User: The target is the allosteric (dimerisation) domain-containing protein of 2-isopropylmalate synthase LeuA, from Rhodobacterales.

Target sequence: MPKFFEIERYRVTVERRQNALHQMITVSEAVVVAKIAGKRVISASESHSDADDRDQGPINALSRALGKDLGPYQALIDDMKLVDFKVRITNGGTEAVTRVLIDSEDGQGRRWSTVGVSANIVDASFQALLDAINWKLIREGATPA

Starting binder: SEAEAEERRLLREKAELSAEMERLLGEHARLKAEGEDEAEVKRALGSWADRTQDFHARMMEFYARN

Computed backbone of the complex, before any changes:
């Protein structure tokens, strides 16, 4: 199935620990394994709770790892920013499904929104982030390798 | 419910847009590899991007309302 790249797997972890100053912090780490033009690339990113709020949390770590090391596509997405992130749980009882709504903006001022749907909030976020990247790449005229 | 039915229709449309994207990207890659004219598929991808943006606005409106 032709795509710009394929995500083979990702891992997101959240760890609560002490820093060197014995302060309790939360560390979020994301590792993404992608296949681009037949080559495997492994990217990792961290977010720490003692950093800026916009740089914190597991979804921020995942977003940075997903948007990193994309080979020929990297320059086309470097100007993307996530400008809003919302979570909705639809009316479903024990089968409640999470919707993640992401607003993105680029350096040209274009804005677009994407939605991910999953019982798992991280997976819903992953879907919405991938869709945002794919939309941007198509708008920039990228082609699959 | 009516909201659940509307959501199912929206999610089906989302899946159709995703499938169309994959088809167009595959066609684009094939034309480029074969050295053929890419203009029509590039226009279709632009149209896809516009329609997808409009679709996402409708989804956002639905979730704002529900």
């Amino acid at each position: 199935m032709p795509k710009f790249f394929e995500i083979e797997r990702y891992r997101v972890t959240v760890e609560r620990r002490q820093n060197a100053l014995h302060q309790m912090i939360t560390v979020s780490e994301a590792v993404v394994v992608a296949k681009i033009a037949g080559k495997r690339v492994i990217s990792a990113s961290e977010s720490h709770s003692d950093a800026d709020d916009r740089d914190q949390g597991p979804i921020n770590a995942l977003s940075r790892a997903l948007g990193k090391d994309l080979g020929p596509y990297q320059a086309l997405i470097d100007d993307m920013k996530l400008v809003d992130f919302k979570v909705r749980i639809t009316n479903g009882g024990t089968e409640a499904v999470t919707r993640v709504l992401i607003d993105s903006e680029d350096g040209q001022g274009r804005r677009w929104s994407t939605v991910g749907v999953s019982a798992n909030i991280v997976d819903a976020s992953f879907q919405a982030l991938l869709d945002a990247i794919n939309w941007k790449l198509i708008r920039e005229g990228a082609t699959p390798a | 419910s009516e909201a659940e039915a509307e959501e199912r229709r929206l999610l089906r449309e989302k899946a159709e847009l995703s499938a169309e994207m994959e088809r167009l990207l595959g066609e684009h890659a094939r034309l480029k590899a074969e050295g053929e004219d890419e203009a029509e598929v590039k226009r279709a991808l632009g149209s896809w991007a516009d329609r997808t943006q409009d679709f996402h606005a409708r989804m956002m409106e639905f979730y704002a309302r529900n």

All structures and binding effects here are computed rather than measured.

Does the binder edit L25R weaken or strengthen binding?

Reply: It is predicted to weaken it greatly. L25, on the binder's first helix, rests against the target's F4, I138 and P144. With arginine no reliable complex emerges, probably because this greasy patch accommodates charge poorly.

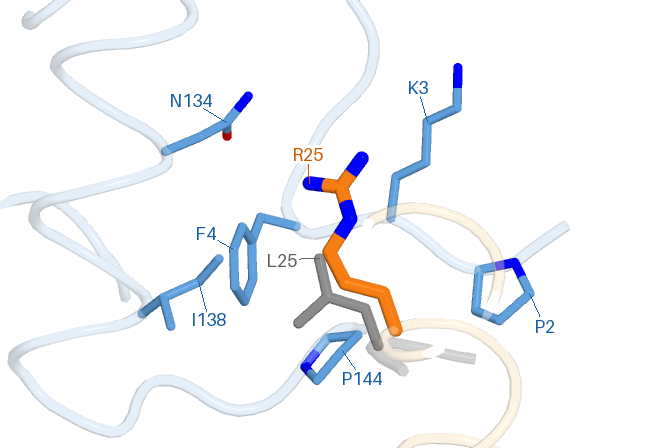
L25R near the target's F4, I138 and P144, with the old side chain gray, the new one orange and target residues blue. Here and below, any dashes link polar atoms that lie close in one sampled model; the description keeps to bonds found in a majority of the models.

User: Could A29V with K32F boost affinity?

Reply: No, predicted binding falls sharply. A29 and K32 originally touch the target's P144 and T143, respectively. The binder now sits differently, with F32 against the target's strands around R88 and R99, and V29 grazing L101 and S113. Neither edit can be blamed alone.

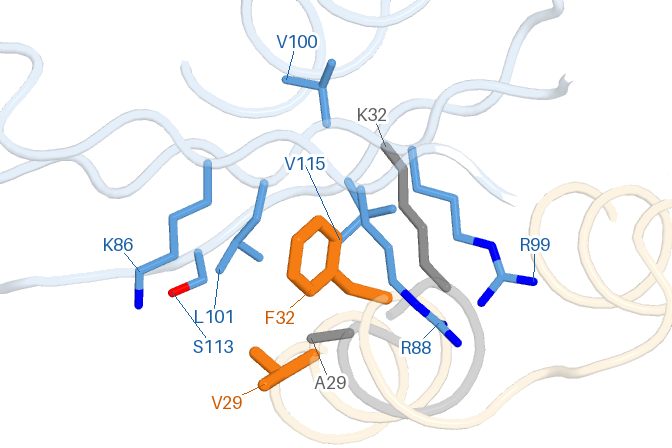
K32F and A29V near the target's R88, R99, L101 and S113, with the old binder laid onto the new pose.

User: Does L11V push affinity up or down?

Reply: Down, in the prediction. L11, on the first helix, leans on the target's V117. Valine makes no lasting contact, presumably because it is too short.

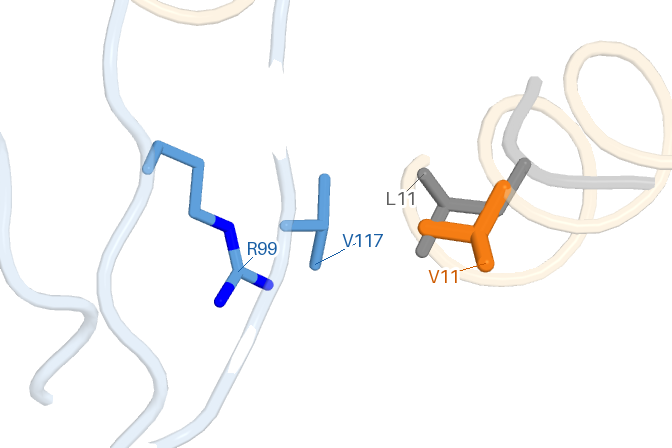
L11V near the target's R99 and V117.

User: Does E7K with L45Q hurt binding?

Reply: Yes, it is predicted to hurt badly, leaving no dependable pose. E7 normally forms a salt bridge with the target's R99, while L45, on the second helix, touches the target's I138. Charge repulsion, lost hydrophobic contact or both could be responsible.

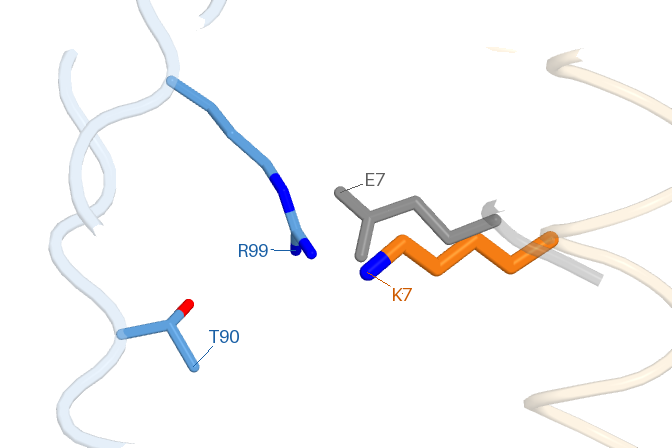
E7K near the target's T90 and R99.

User: Does E7D weaken or strengthen binding?

Reply: It weakens predicted binding, although aspartate keeps the salt bridge to the target's R99. Elsewhere, some contacts form, while the binder's M60 leaves S113 and Y63 loses its backbone hydrogen bond to R88. The shorter acid may shift the binder.

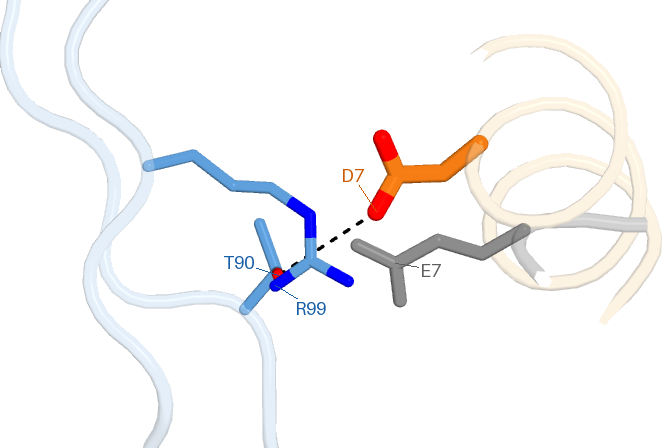
E7D near the target's T90 and R99.

User: Could F55L with H56F boost binding?

Reply: Yes, it likely does, and this variant becomes the parent, the design that further edits build on. On the second helix, H56 touches the target's S113 and T114 and hydrogen-bonds to the S113 backbone. F56 gives up that bond but also reaches V115, which may suit a nonpolar ring. The binder's Q53 loses its bond to R111. Position 55 has no stable target contact either way, though its contribution cannot be separated.

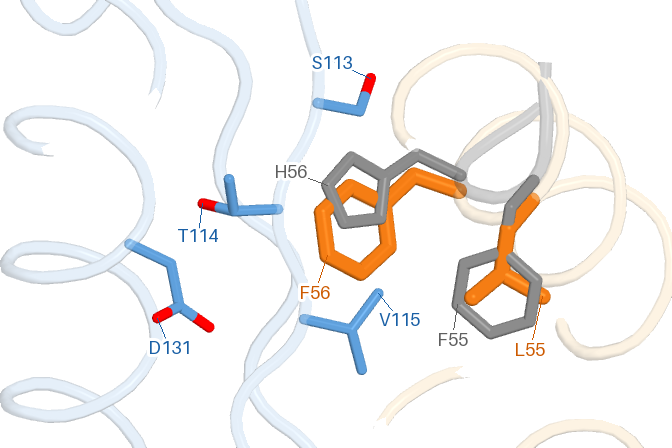
H56F and F55L near the target's S113, T114 and V115.

User: Which way does Y63L move affinity?

Reply: Neither way, the prediction suggests, so the parent keeps Y63. Leucine loses the backbone hydrogen bond to the target's R88 but still lies against R99 and L101, so the aromatic ring seems dispensable.

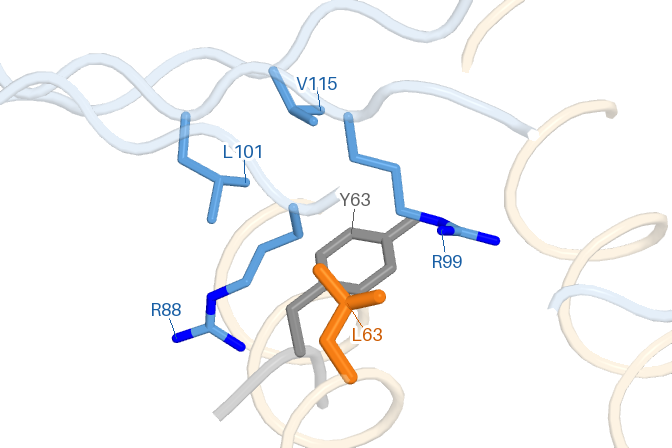
Y63L near the target's R88, R99 and L101.

User: Does A49D with F56N hurt binding?

Reply: Yes, severely in the model. D49 stays against the target's W135 and gains a salt bridge to R139, while the binder's D50 loses its own. N56 hydrogen-bonds to the target's S113 backbone but gives up the ring's packing across S113 to V115. The polar bonds apparently cannot replace the lost packing.

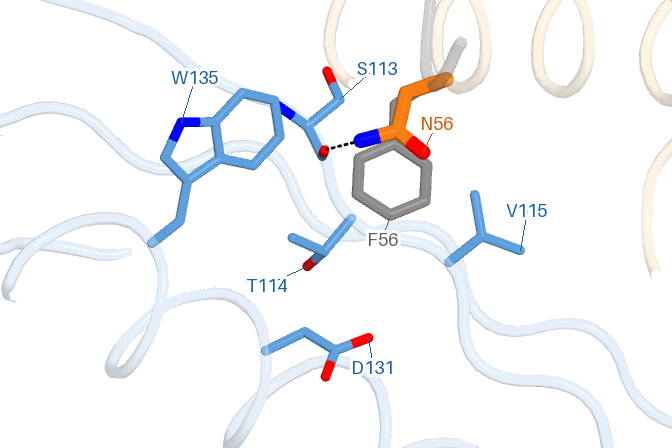
F56N near the target's S113, T114 and V115.

User: Does L25I with G46P weaken or strengthen binding?

Reply: It greatly weakens predicted binding. I25 keeps the target's F4 and P144 but trades I138 for K3. Position 46 hardly meets the target either way, but proline may distort the second helix. Either edit could be the cause.

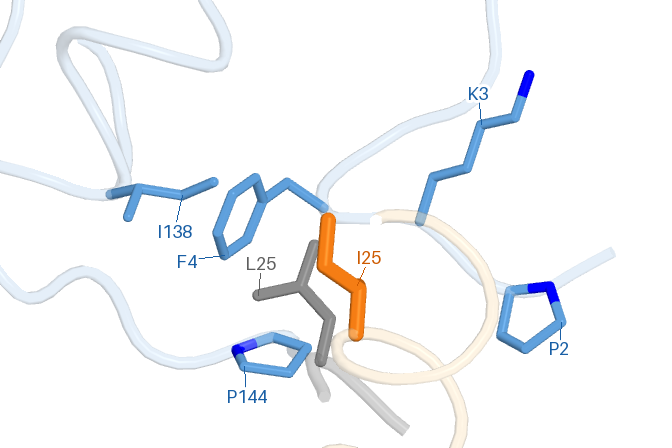
L25I near the target's K3, F4, I138 and P144.

User: Could W48R boost affinity?

Reply: No, it likely reduces it. W48 covers the target's W135 and I138, whereas arginine finds no steady partner, and the binder's L45 also leaves I138. This surface seems to favor a broad nonpolar side chain.

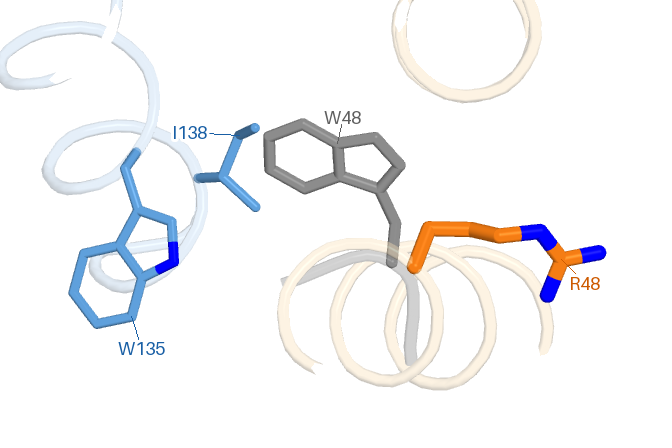
W48R near the target's W135 and I138.

User: What is your view of A49L: affinity up or down?

Reply: Up, by the prediction, and this variant becomes the parent. Leucine keeps alanine's packing and backbone hydrogen bond with the target's W135, and extends to I138 and R139. Fuller coverage of this target helix appears to outweigh the loss of the salt bridge between the binder's D50 and R139.

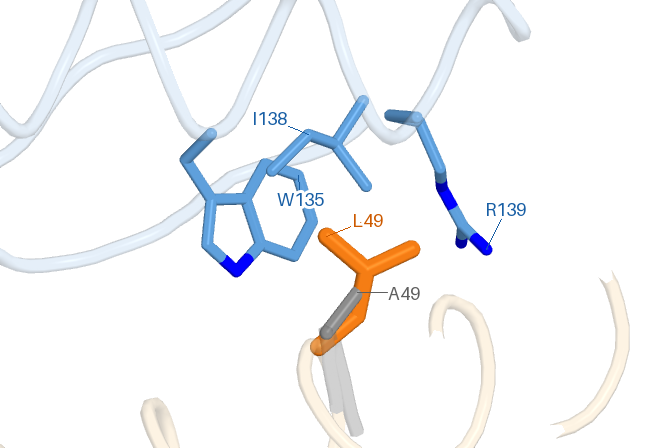
A49L near the target's W135, I138 and R139.

User: Does M60K hurt binding?

Reply: No, predicted binding is essentially unchanged, and the parent keeps M60. Packing against the target's L101 and S113 gives way to a salt bridge with D103 and a hydrogen bond to S113, while the binder's K14 loses its bridge to D131. These changes may cancel out.

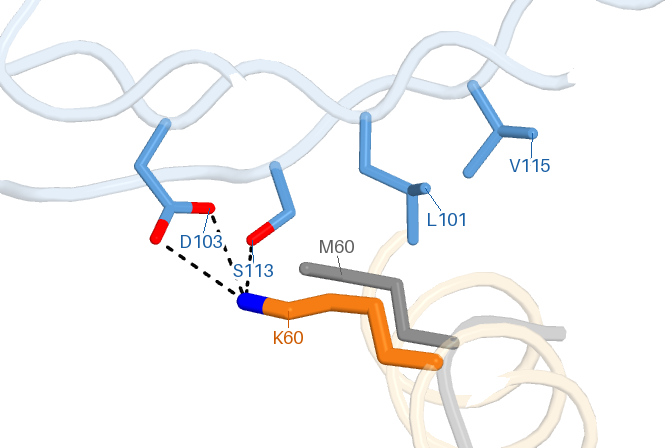
M60K near the target's L101, D103 and S113.

User: Does H28R with L45A weaken or strengthen binding?

Reply: It is expected to weaken it. R28 keeps histidine's contact with the target's T143 and adds hydrogen bonds to the backbone of I138 and A142. A45, however, scarcely reaches I138. That lost packing is a plausible cause, though the edits are not separated.

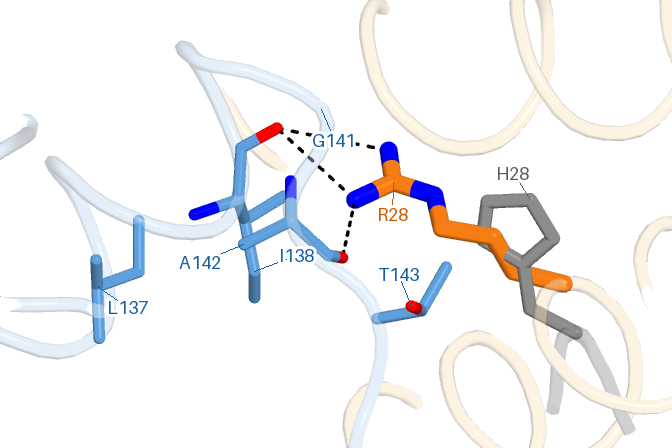
H28R near the target's I138, A142 and T143.

User: Could Q53K boost binding?

Reply: No, binding likely stays level, so the parent keeps Q53. Glutamine lies against the target's W112 and W135 and hydrogen-bonds to the S113 backbone. Lysine bonds to the R111 backbone instead, apparently an even trade.

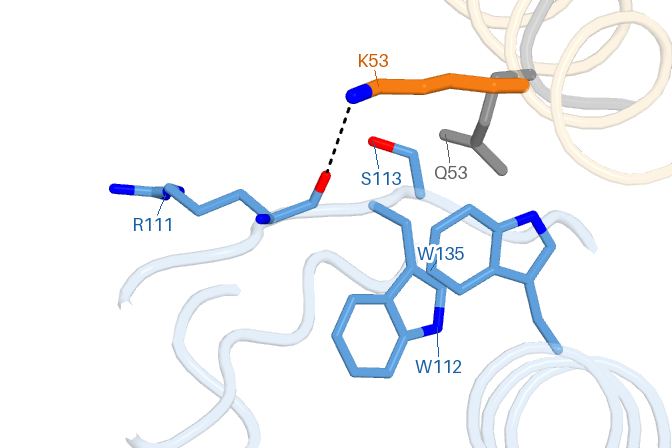
Q53K near the target's R111, W112, S113 and W135.

User: Does Q53I with Y63D send affinity up or down?

Reply: Far down, according to the model. I53 still touches the target's W112 and W135 but cannot hydrogen-bond through its side chain. D63 loses the backbone bond to the target's R88 and forms salt bridges with R88 and R99. The binder's M21 also leaves I138, and M60 leaves S113. These contacts do not clearly explain so large a drop.

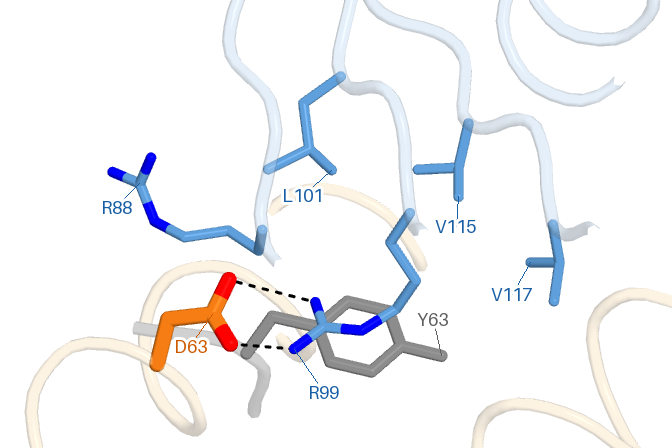
Y63D near the target's R88, R99 and L101.

User: Does L45I hurt binding?

Reply: Yes, the predicted loss is large. Leucine sits against the target's I138, while isoleucine only brushes it. Branching nearer the backbone may spoil the fit, though that alone hardly explains the size of the effect.

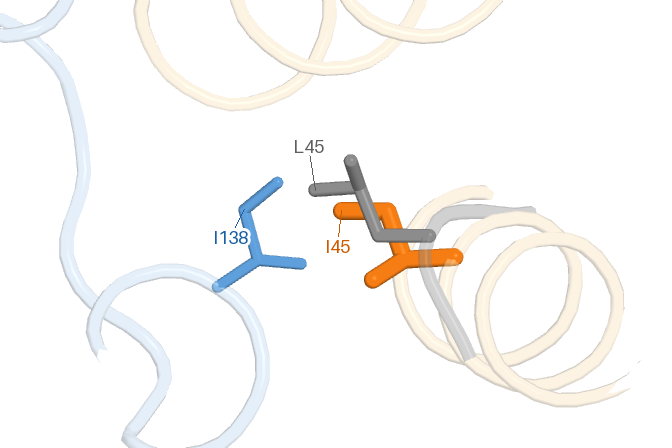
L45I near the target's I138.

User: Does L49A with F56K weaken or strengthen binding?

Reply: It weakens predicted binding drastically, and no trustworthy pose remains. Alanine undoes the favorable extension toward the target's I138 and R139, while lysine puts a charge where the ring covers S113 to V115. Both may contribute.

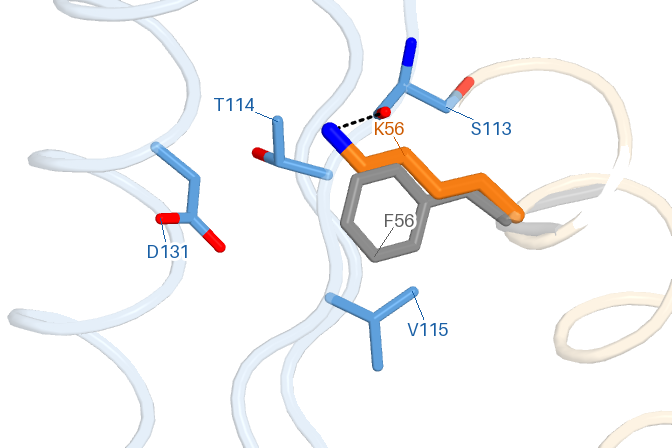
F56K near the target's S113, T114 and V115.

User: Which design is best overall, and what does this target want?

Reply: The best carries A49L, F55L and H56F. It is predicted to bind far better than the starting design, with a confidently modelled interface.

Final sequence: SEAEAEERRLLREKAELSAEMERLLGEHARLKAEGEDEAEVKRALGSWLDRTQDLFARMMEFYARN

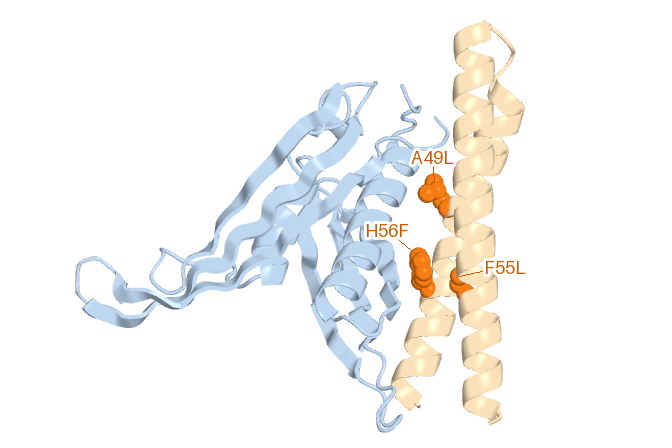
The final complex, with the target pale blue, the binder pale orange and side chains that differ from the start as orange spheres.

The predictions favor closely fitted hydrophobic side chains around the target's W135 and I138: leucine at binder positions 25, 45 and 49, and tryptophan at 48. Along the target's strands, they favor L11 against V117, glutamate at 7 opposite R99, and F56 across S113 to V115, though F56 only appears together with L55. Binder positions 53, 60 and 63 are more forgiving, individually accepting lysine, lysine and leucine, respectively.

They argue against arginine at 25 or 48, shorter side chains at 7 or 11, and isoleucine at 45. Paired edits also cast doubt on polar residues at 56 and proline at 46. New salt bridges alone are a poor guide here, since no variant that adds one improves predicted binding.